Q: The target is an Hpt domain-containing protein from Paraburkholderia: MRNDLDRLGNLQSEGDFDDLRPLLHRLSGALGLVGAHSLMDALRRVPTTRSEHTCRLIDALAARMRALIEQLEGGRDEHRSARP

The starting design is a 94-residue minibinder: SSLSPEEIKELIKITKDRIKFYKKNIKYHAYLGYKSKGGKGDPKLAKKYIEEAKKLVKKYVKNYKILKKLEKNPGDEKLLKQHKQVAFEILMML

Computed backbone of the complex, before any changes:
Amino acid sequence: MRNDLDRLGNLQSEGDFDDLRPLLHRLSGALGLVGAHSLMDALRRVPTTRSEHTCRLIDALAARMRALIEQLEGGRDEHRSARP
Amino acid sequence: SSLSPEEIKELIKITKDRIKFYKKNIKYHAYLGYKSKGGKGDPKLAKKYIEEAKKLVKKYVKNYKILKKLEKNPGDEKLLKQHKQVAFEILMML
């Protein structure tokens, strides 16, 4: 997941929103498998508009996904969800 | 904690949809960095993503098989552990 998150940041900084949705779709499926349903649903609802609001939303979701990675790597309780 | 029958059905649906999608579009999904603006890309990177997509499909198929067994025996803690491990591996491959 770290590689996809790094690419997500690069696509935003380059303004390449055409590749953004396939990457979010890829992430959402895997999040559903680990039980992160709130994150999965949030990723599916990211707007298609290129705006500062969309960028801030993606940044917030990326931070939540990084926190989830740390929790999953540090914990032994794999049923844990990153849902606030 | 255990998965409900409804949760197992949803996971099966997600997994099947991903297997179908990746098999149909393996080059296109592996190609997140290949097709840039103006058609320029890195063919070495595209090859890497294609091989990674093939590995992901294999992991999704493995997860599907575990989930089908869980559907028949939802209380099986060994199968639940196997599913969680494969799901974690899929997530970390991204």

Where do they meet?

A: The binder's first helix lies along the target's helical stretch from Pro22 to Leu33. Its third helix meets target Leu33, Val34, Ile69 and Leu72, and its terminal Leu94 rests against target Asp4, Arg26 and Leu27. All structures and effects on binding here are a model's predictions, plausible but unmeasured.

Q: What does alanine in place of the binder's Ser36 do?

A: It scores level with the starting design. This first-helix serine has no stable partner, and alanine's new contact with target Arg7 brings no evident gain. The template, meaning the best design so far, stays unchanged.

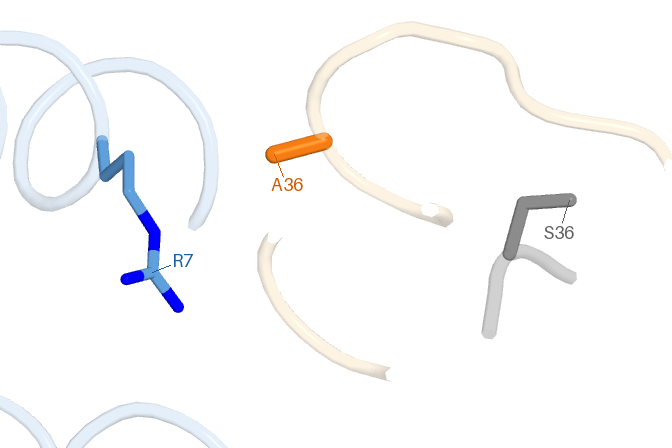
Alanine in place of Ser36 near target Arg7, with the old side chain gray, the new one orange and target residues blue. The close-ups each come from a single predicted structure, whose polar contacts are dashed; some don't hold up in repeat predictions, and the text doesn't count them.

Q: And asparagine in place of Leu94?

A: That ranks far worse, and no reliable complex is predicted. Leucine lies against target Asp4, Arg26 and Leu27, and a polar amide probably cannot replace its nonpolar surface.

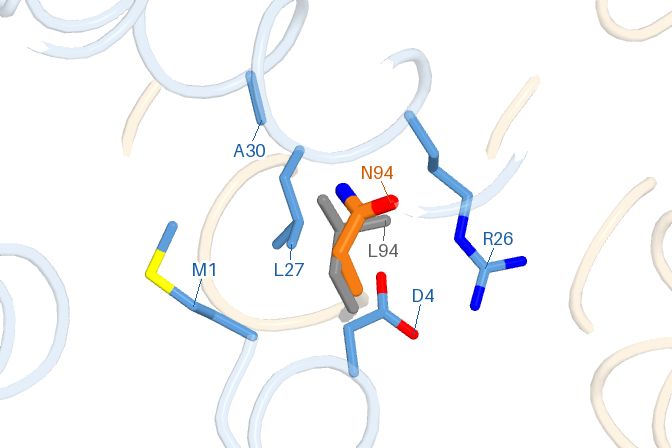
Asparagine in place of Leu94, with target Asp4, Arg26 and Leu27.

Q: What about alanine in place of Gly33, with isoleucine in place of Lys84?

A: The pair ranks about even with the template and is not kept. In the first helix, alanine firms up glycine's glancing contact with target Arg7. In the third, isoleucine gives up lysine's contact with target Glu78.

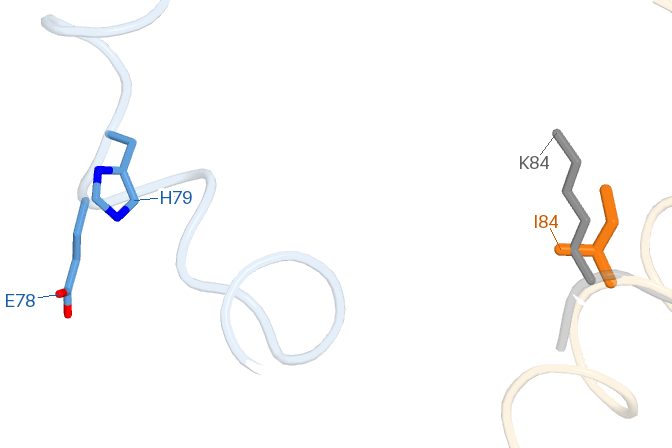
Isoleucine in place of Lys84, with target Glu78 and His79.

Q: Arginine in place of Leu32, plus valine in place of Leu94?

A: This step scores far below the template, with no dependable binding pose. Binder Leu32 normally touches target Pro22. Adding charge there could hurt, as could shortening the terminal side chain, but the effects cannot be separated.

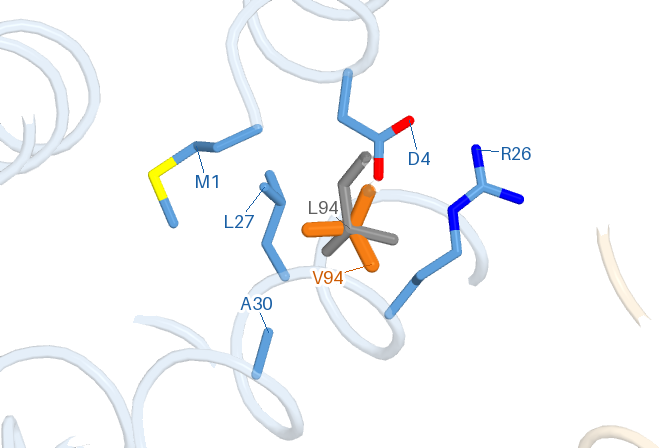
Valine in place of Leu94, with target Asp4, Arg26 and Leu27.

Q: How do leucine in place of Thr15 and tryptophan in place of Ala87 fare?

A: They rank far worse, leaving the binder's placement uncertain. Binder Thr15 grazes target Leu33, while Ala87 sits directly against it. Tryptophan may be too large for that space, though neither mutation is tested alone.

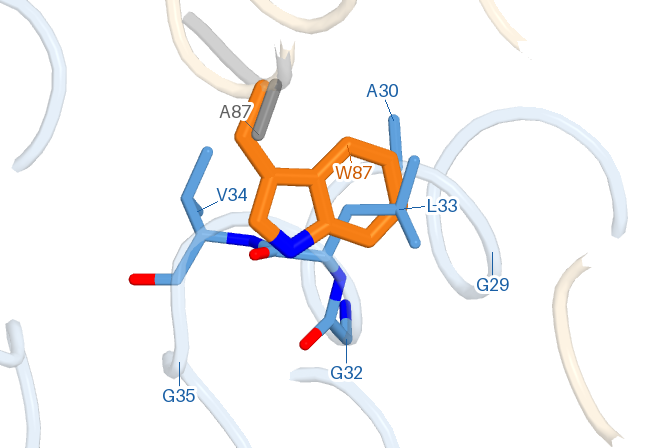
Tryptophan in place of Ala87, with target Leu33 and Val34.

Q: Phenylalanine in place of Leu91?

A: It is predicted to bind more weakly. The ring keeps this third-helix leucine's contacts with target Met1, Ala30 and Val34 and adds target Leu68, Ile69 and Leu72, yet binder Ile14 loses target Gly29. The extra bulk may shift how the binder sits.

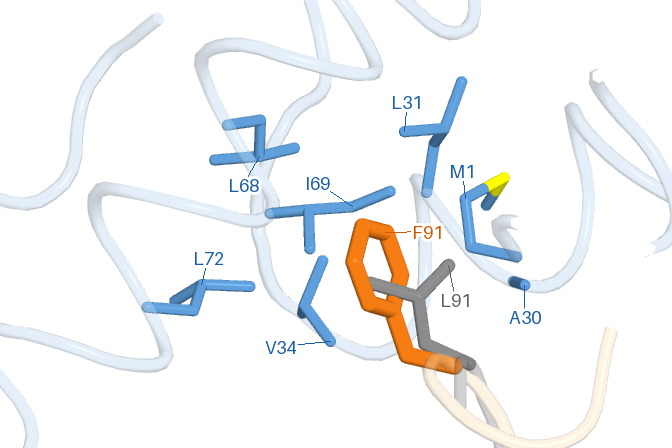
Phenylalanine in place of Leu91, with target Met1, Val34, Ile69 and Leu72.

Q: What follows from lysine in place of Tyr28 and arginine in place of Gly33?

A: The design ranks better and becomes the template. In the first helix, lysine reaches target Pro22, where tyrosine had no lasting contact. Arginine, replacing a glycine that only brushed target Arg7, meets target Asn3 and forms a salt bridge with target Asp4. That attraction may outweigh repulsion from nearby target Arg26, but the credit belongs to the pair.

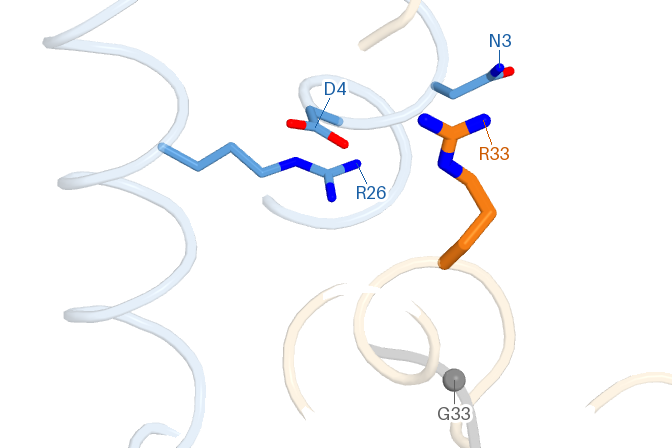
Arginine in place of Gly33, with target Asn3, Asp4 and Arg26.

Q: Serine in place of Arg18, together with asparagine in place of Gln85?

A: They score about the same as the new template, which stays. Serine loses arginine's hydrogen bonds from the first helix to target His25 and Ser28. Asparagine just grazes target Arg76, where glutamine had no steady partner. The contacts do not explain why the loss costs so little.

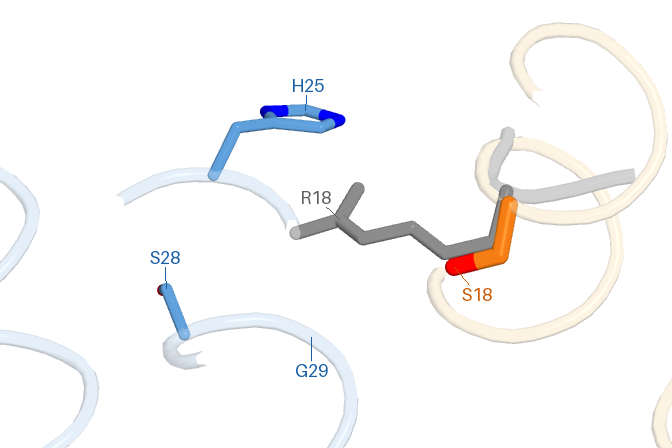
Serine in place of Arg18, with target His25, Ser28 and Gly29.

Q: Phenylalanine in place of Tyr22 and leucine in place of Ile90?

A: Together they rank far worse. The ring still lies against target Arg26, but leucine scarcely reaches target Leu33, which isoleucine contacted well. Binder Arg18 also loses its hydrogen bond to target Ser28. Either the altered branching or the missing hydroxyl could be responsible.

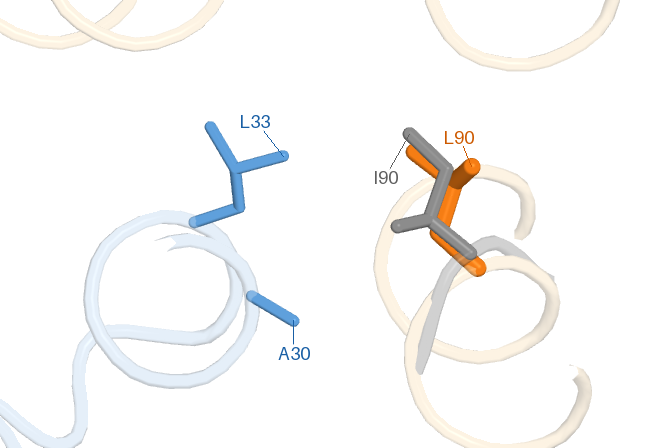
Leucine in place of Ile90, with target Ala30 and Leu33.

Q: What does asparagine in place of Leu94 do on this template?

A: It scores far below it. Asparagine makes backbone hydrogen bonds with target Met1 and Asp4 but loses leucine's packing against target Asp4, Arg26 and Leu27. Backbone bonding alone seems insufficient here.

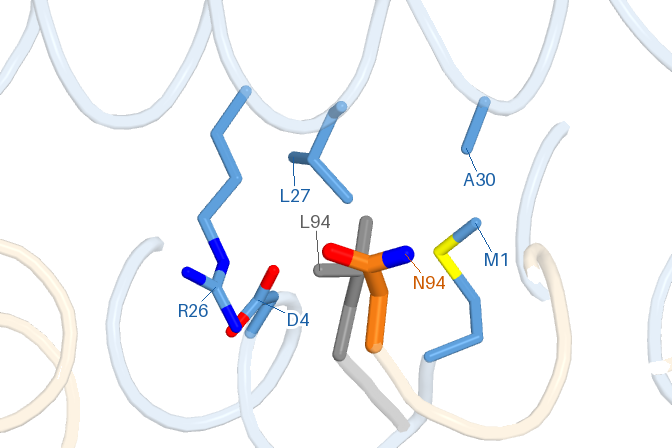
Asparagine in place of Leu94, with target Met1, Asp4, Arg26 and Leu27.

Q: And glutamine in place of Leu91?

A: This is predicted to bind more tightly and is carried forward into the template. Glutamine keeps the backbone hydrogen bond to target Met1 and the contact with target Val34, while letting go of target Ala30. Elsewhere, binder Asp17 gains a hydrogen bond to target His25, and binder Lys28 trades target Pro22 for a salt bridge with target Asp19, though backbone bonds to target Arg7 and Arg26 disappear. A flexible side chain may let the binder settle better than leucine or phenylalanine does.

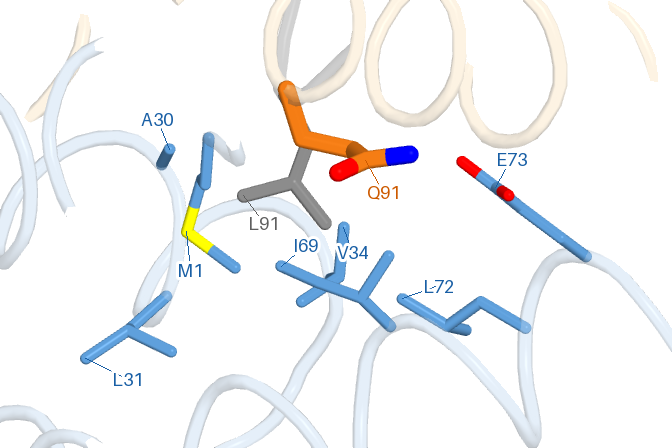
Glutamine in place of Leu91, with target Met1, Ala30 and Val34.

Q: Leucine in place of Phe88?

A: The mutation ranks far worse and yields no trustworthy pose. From the third helix, phenylalanine spans target Leu72, Glu73 and Arg76. Leucine is also hydrophobic but probably covers too little of that surface.

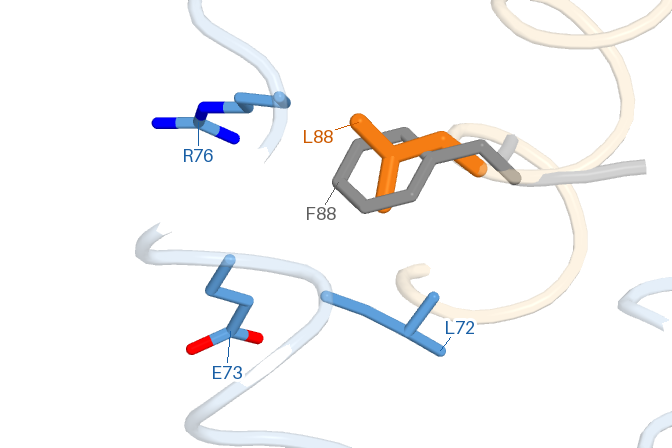
Leucine in place of Phe88, with target Leu72, Glu73 and Arg76.

Q: What about histidine in place of Phe88?

A: Histidine also scores far below the template, without a clear placement. Its ring is flat but smaller and more polar, presumably a poor match for target Leu72.

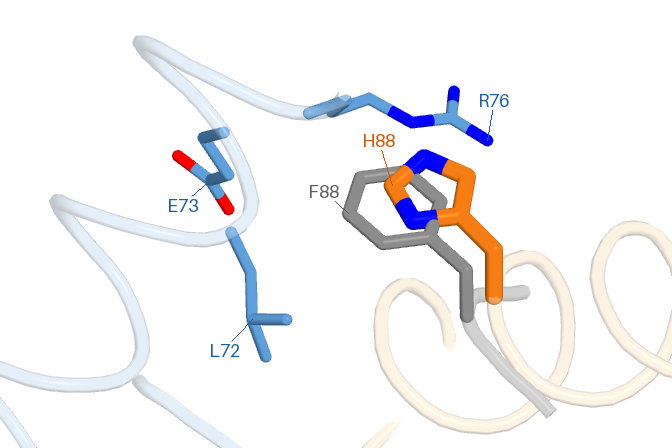
Histidine in place of Phe88, with target Leu72, Glu73 and Arg76.

Q: Leucine in place of Arg18?

A: It ranks far worse, and the complex is no longer reliably modelled. Leucine cannot make arginine's hydrogen bonds to target His25 and Ser28. However, serine lost them harmlessly in a pair on an earlier template, so the trouble may be a branched, nonpolar group at a polar spot.

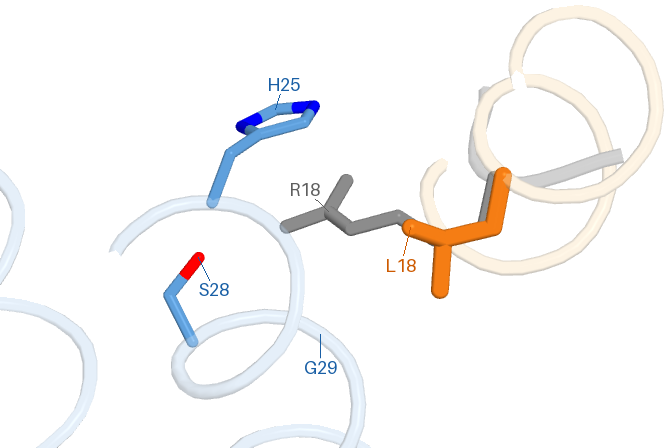
Leucine in place of Arg18, with target His25, Ser28 and Gly29.

Q: Tyrosine in place of Phe88, combined with asparagine in place of Leu94?

A: This step falls far below the template, with no convincing pose. It alters the side chains facing target Leu72 and target Asp4 at once. Asparagine alone was very costly on earlier templates, so this says little about tyrosine.

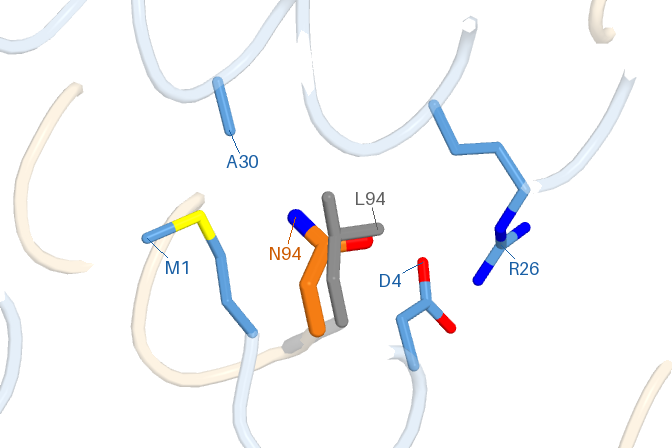
Asparagine in place of Leu94, with target Met1, Asp4 and Arg26.

Q: How does phenylalanine in place of Ile14 do?

A: It ranks far worse, and its position on the target is unresolved. This first-helix isoleucine fits against target Gly29, Gly32 and Met40. Glycines let helices approach closely, probably leaving little room for a ring.

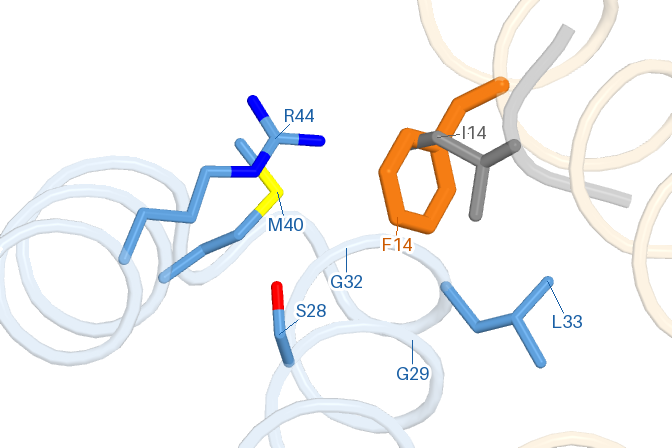
Phenylalanine in place of Ile14, with target Gly29, Gly32 and Met40.

Q: Methionine in place of Arg33?

A: Predicted binding is far weaker. Arginine touches target Asn3, whereas methionine finds no steady partner. The binder also loses its Asp17 hydrogen bond to target His25 and its Lys28 salt bridge to target Asp19. Length without arginine's charged tip appears inadequate.

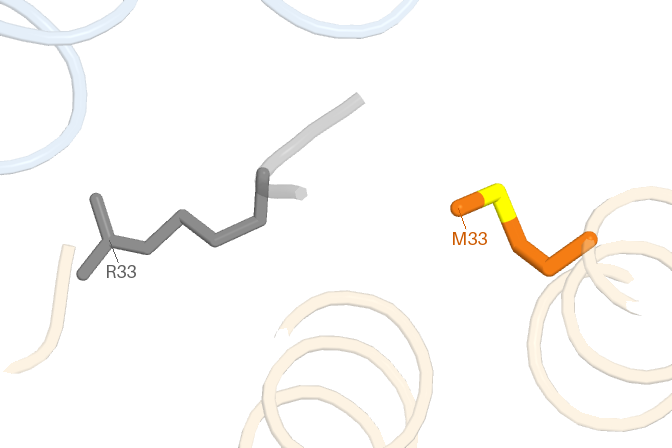
Methionine in place of Arg33, with no target residue near enough to draw.

Q: Tyrosine in place of Ile14?

A: It scores far below the template and gives no dependable complex. As with phenylalanine, the ring probably crowds target Gly29 and Gly32, where isoleucine fits.

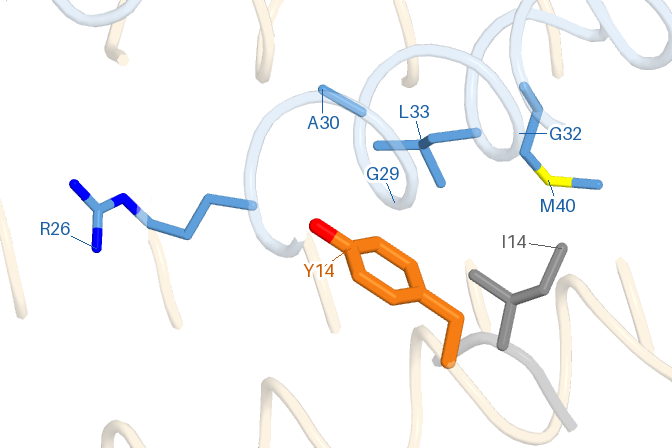
Tyrosine in place of Ile14, with target Gly29, Gly32 and Met40.

Q: And glutamate in place of Tyr22?

A: That ranks far worse, with no settled pose. This first-helix tyrosine lies against target Arg26. Glutamate could in principle pair with that charge, but the arginine seems to prefer a broad aromatic face.

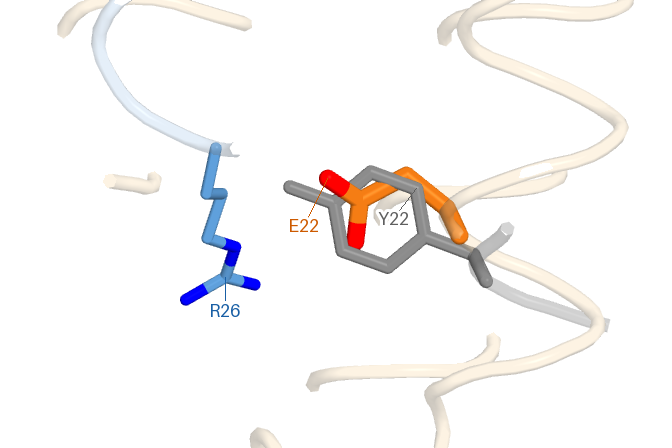
Glutamate in place of Tyr22, with target Arg26.

Q: Which design is best overall?

A: The one with lysine in place of Tyr28, arginine in place of Gly33 and glutamine in place of Leu91. It ranks far better than the start, and its interface is confidently predicted: SSLSPEEIKELIKITKDRIKFYKKNIKKHAYLRYKSKGGKGDPKLAKKYIEEAKKLVKKYVKNYKILKKLEKNPGDEKLLKQHKQVAFEIQMML

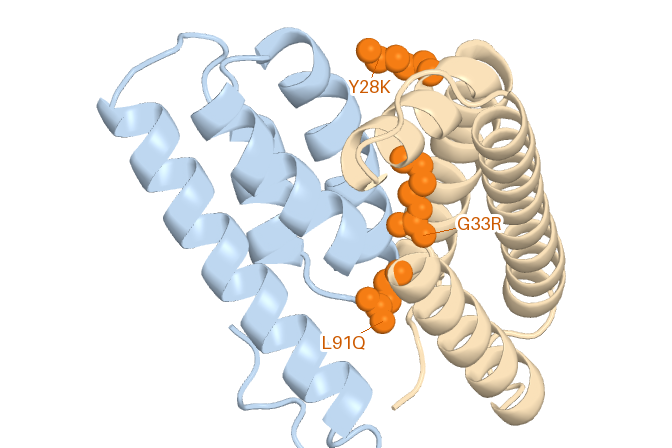
The final complex, with the target pale blue, the binder pale orange and the mutated side chains as orange spheres.

Q: So what does this target want from a binder?

A: The predictions favor closely fitted nonpolar side chains: binder Ile14 against target Gly29 and Gly32, binder Phe88 across target Leu72, and binder Leu94 beside target Asp4 and Arg26. They also favor an aromatic ring at binder position 22 and, judging only from paired mutations, keeping binder Ala87 and Ile90 against target Leu33.

Around these, they favor long polar side chains: binder Arg33 near target Asn3, binder Gln91 beside target Met1 and, though never tested alone, binder Lys28 near target Asp19. On the binder, they disfavor rings at 14 or 91, leucine at 18, glutamate at 22, methionine at 33, smaller side chains at 88 and asparagine at 94.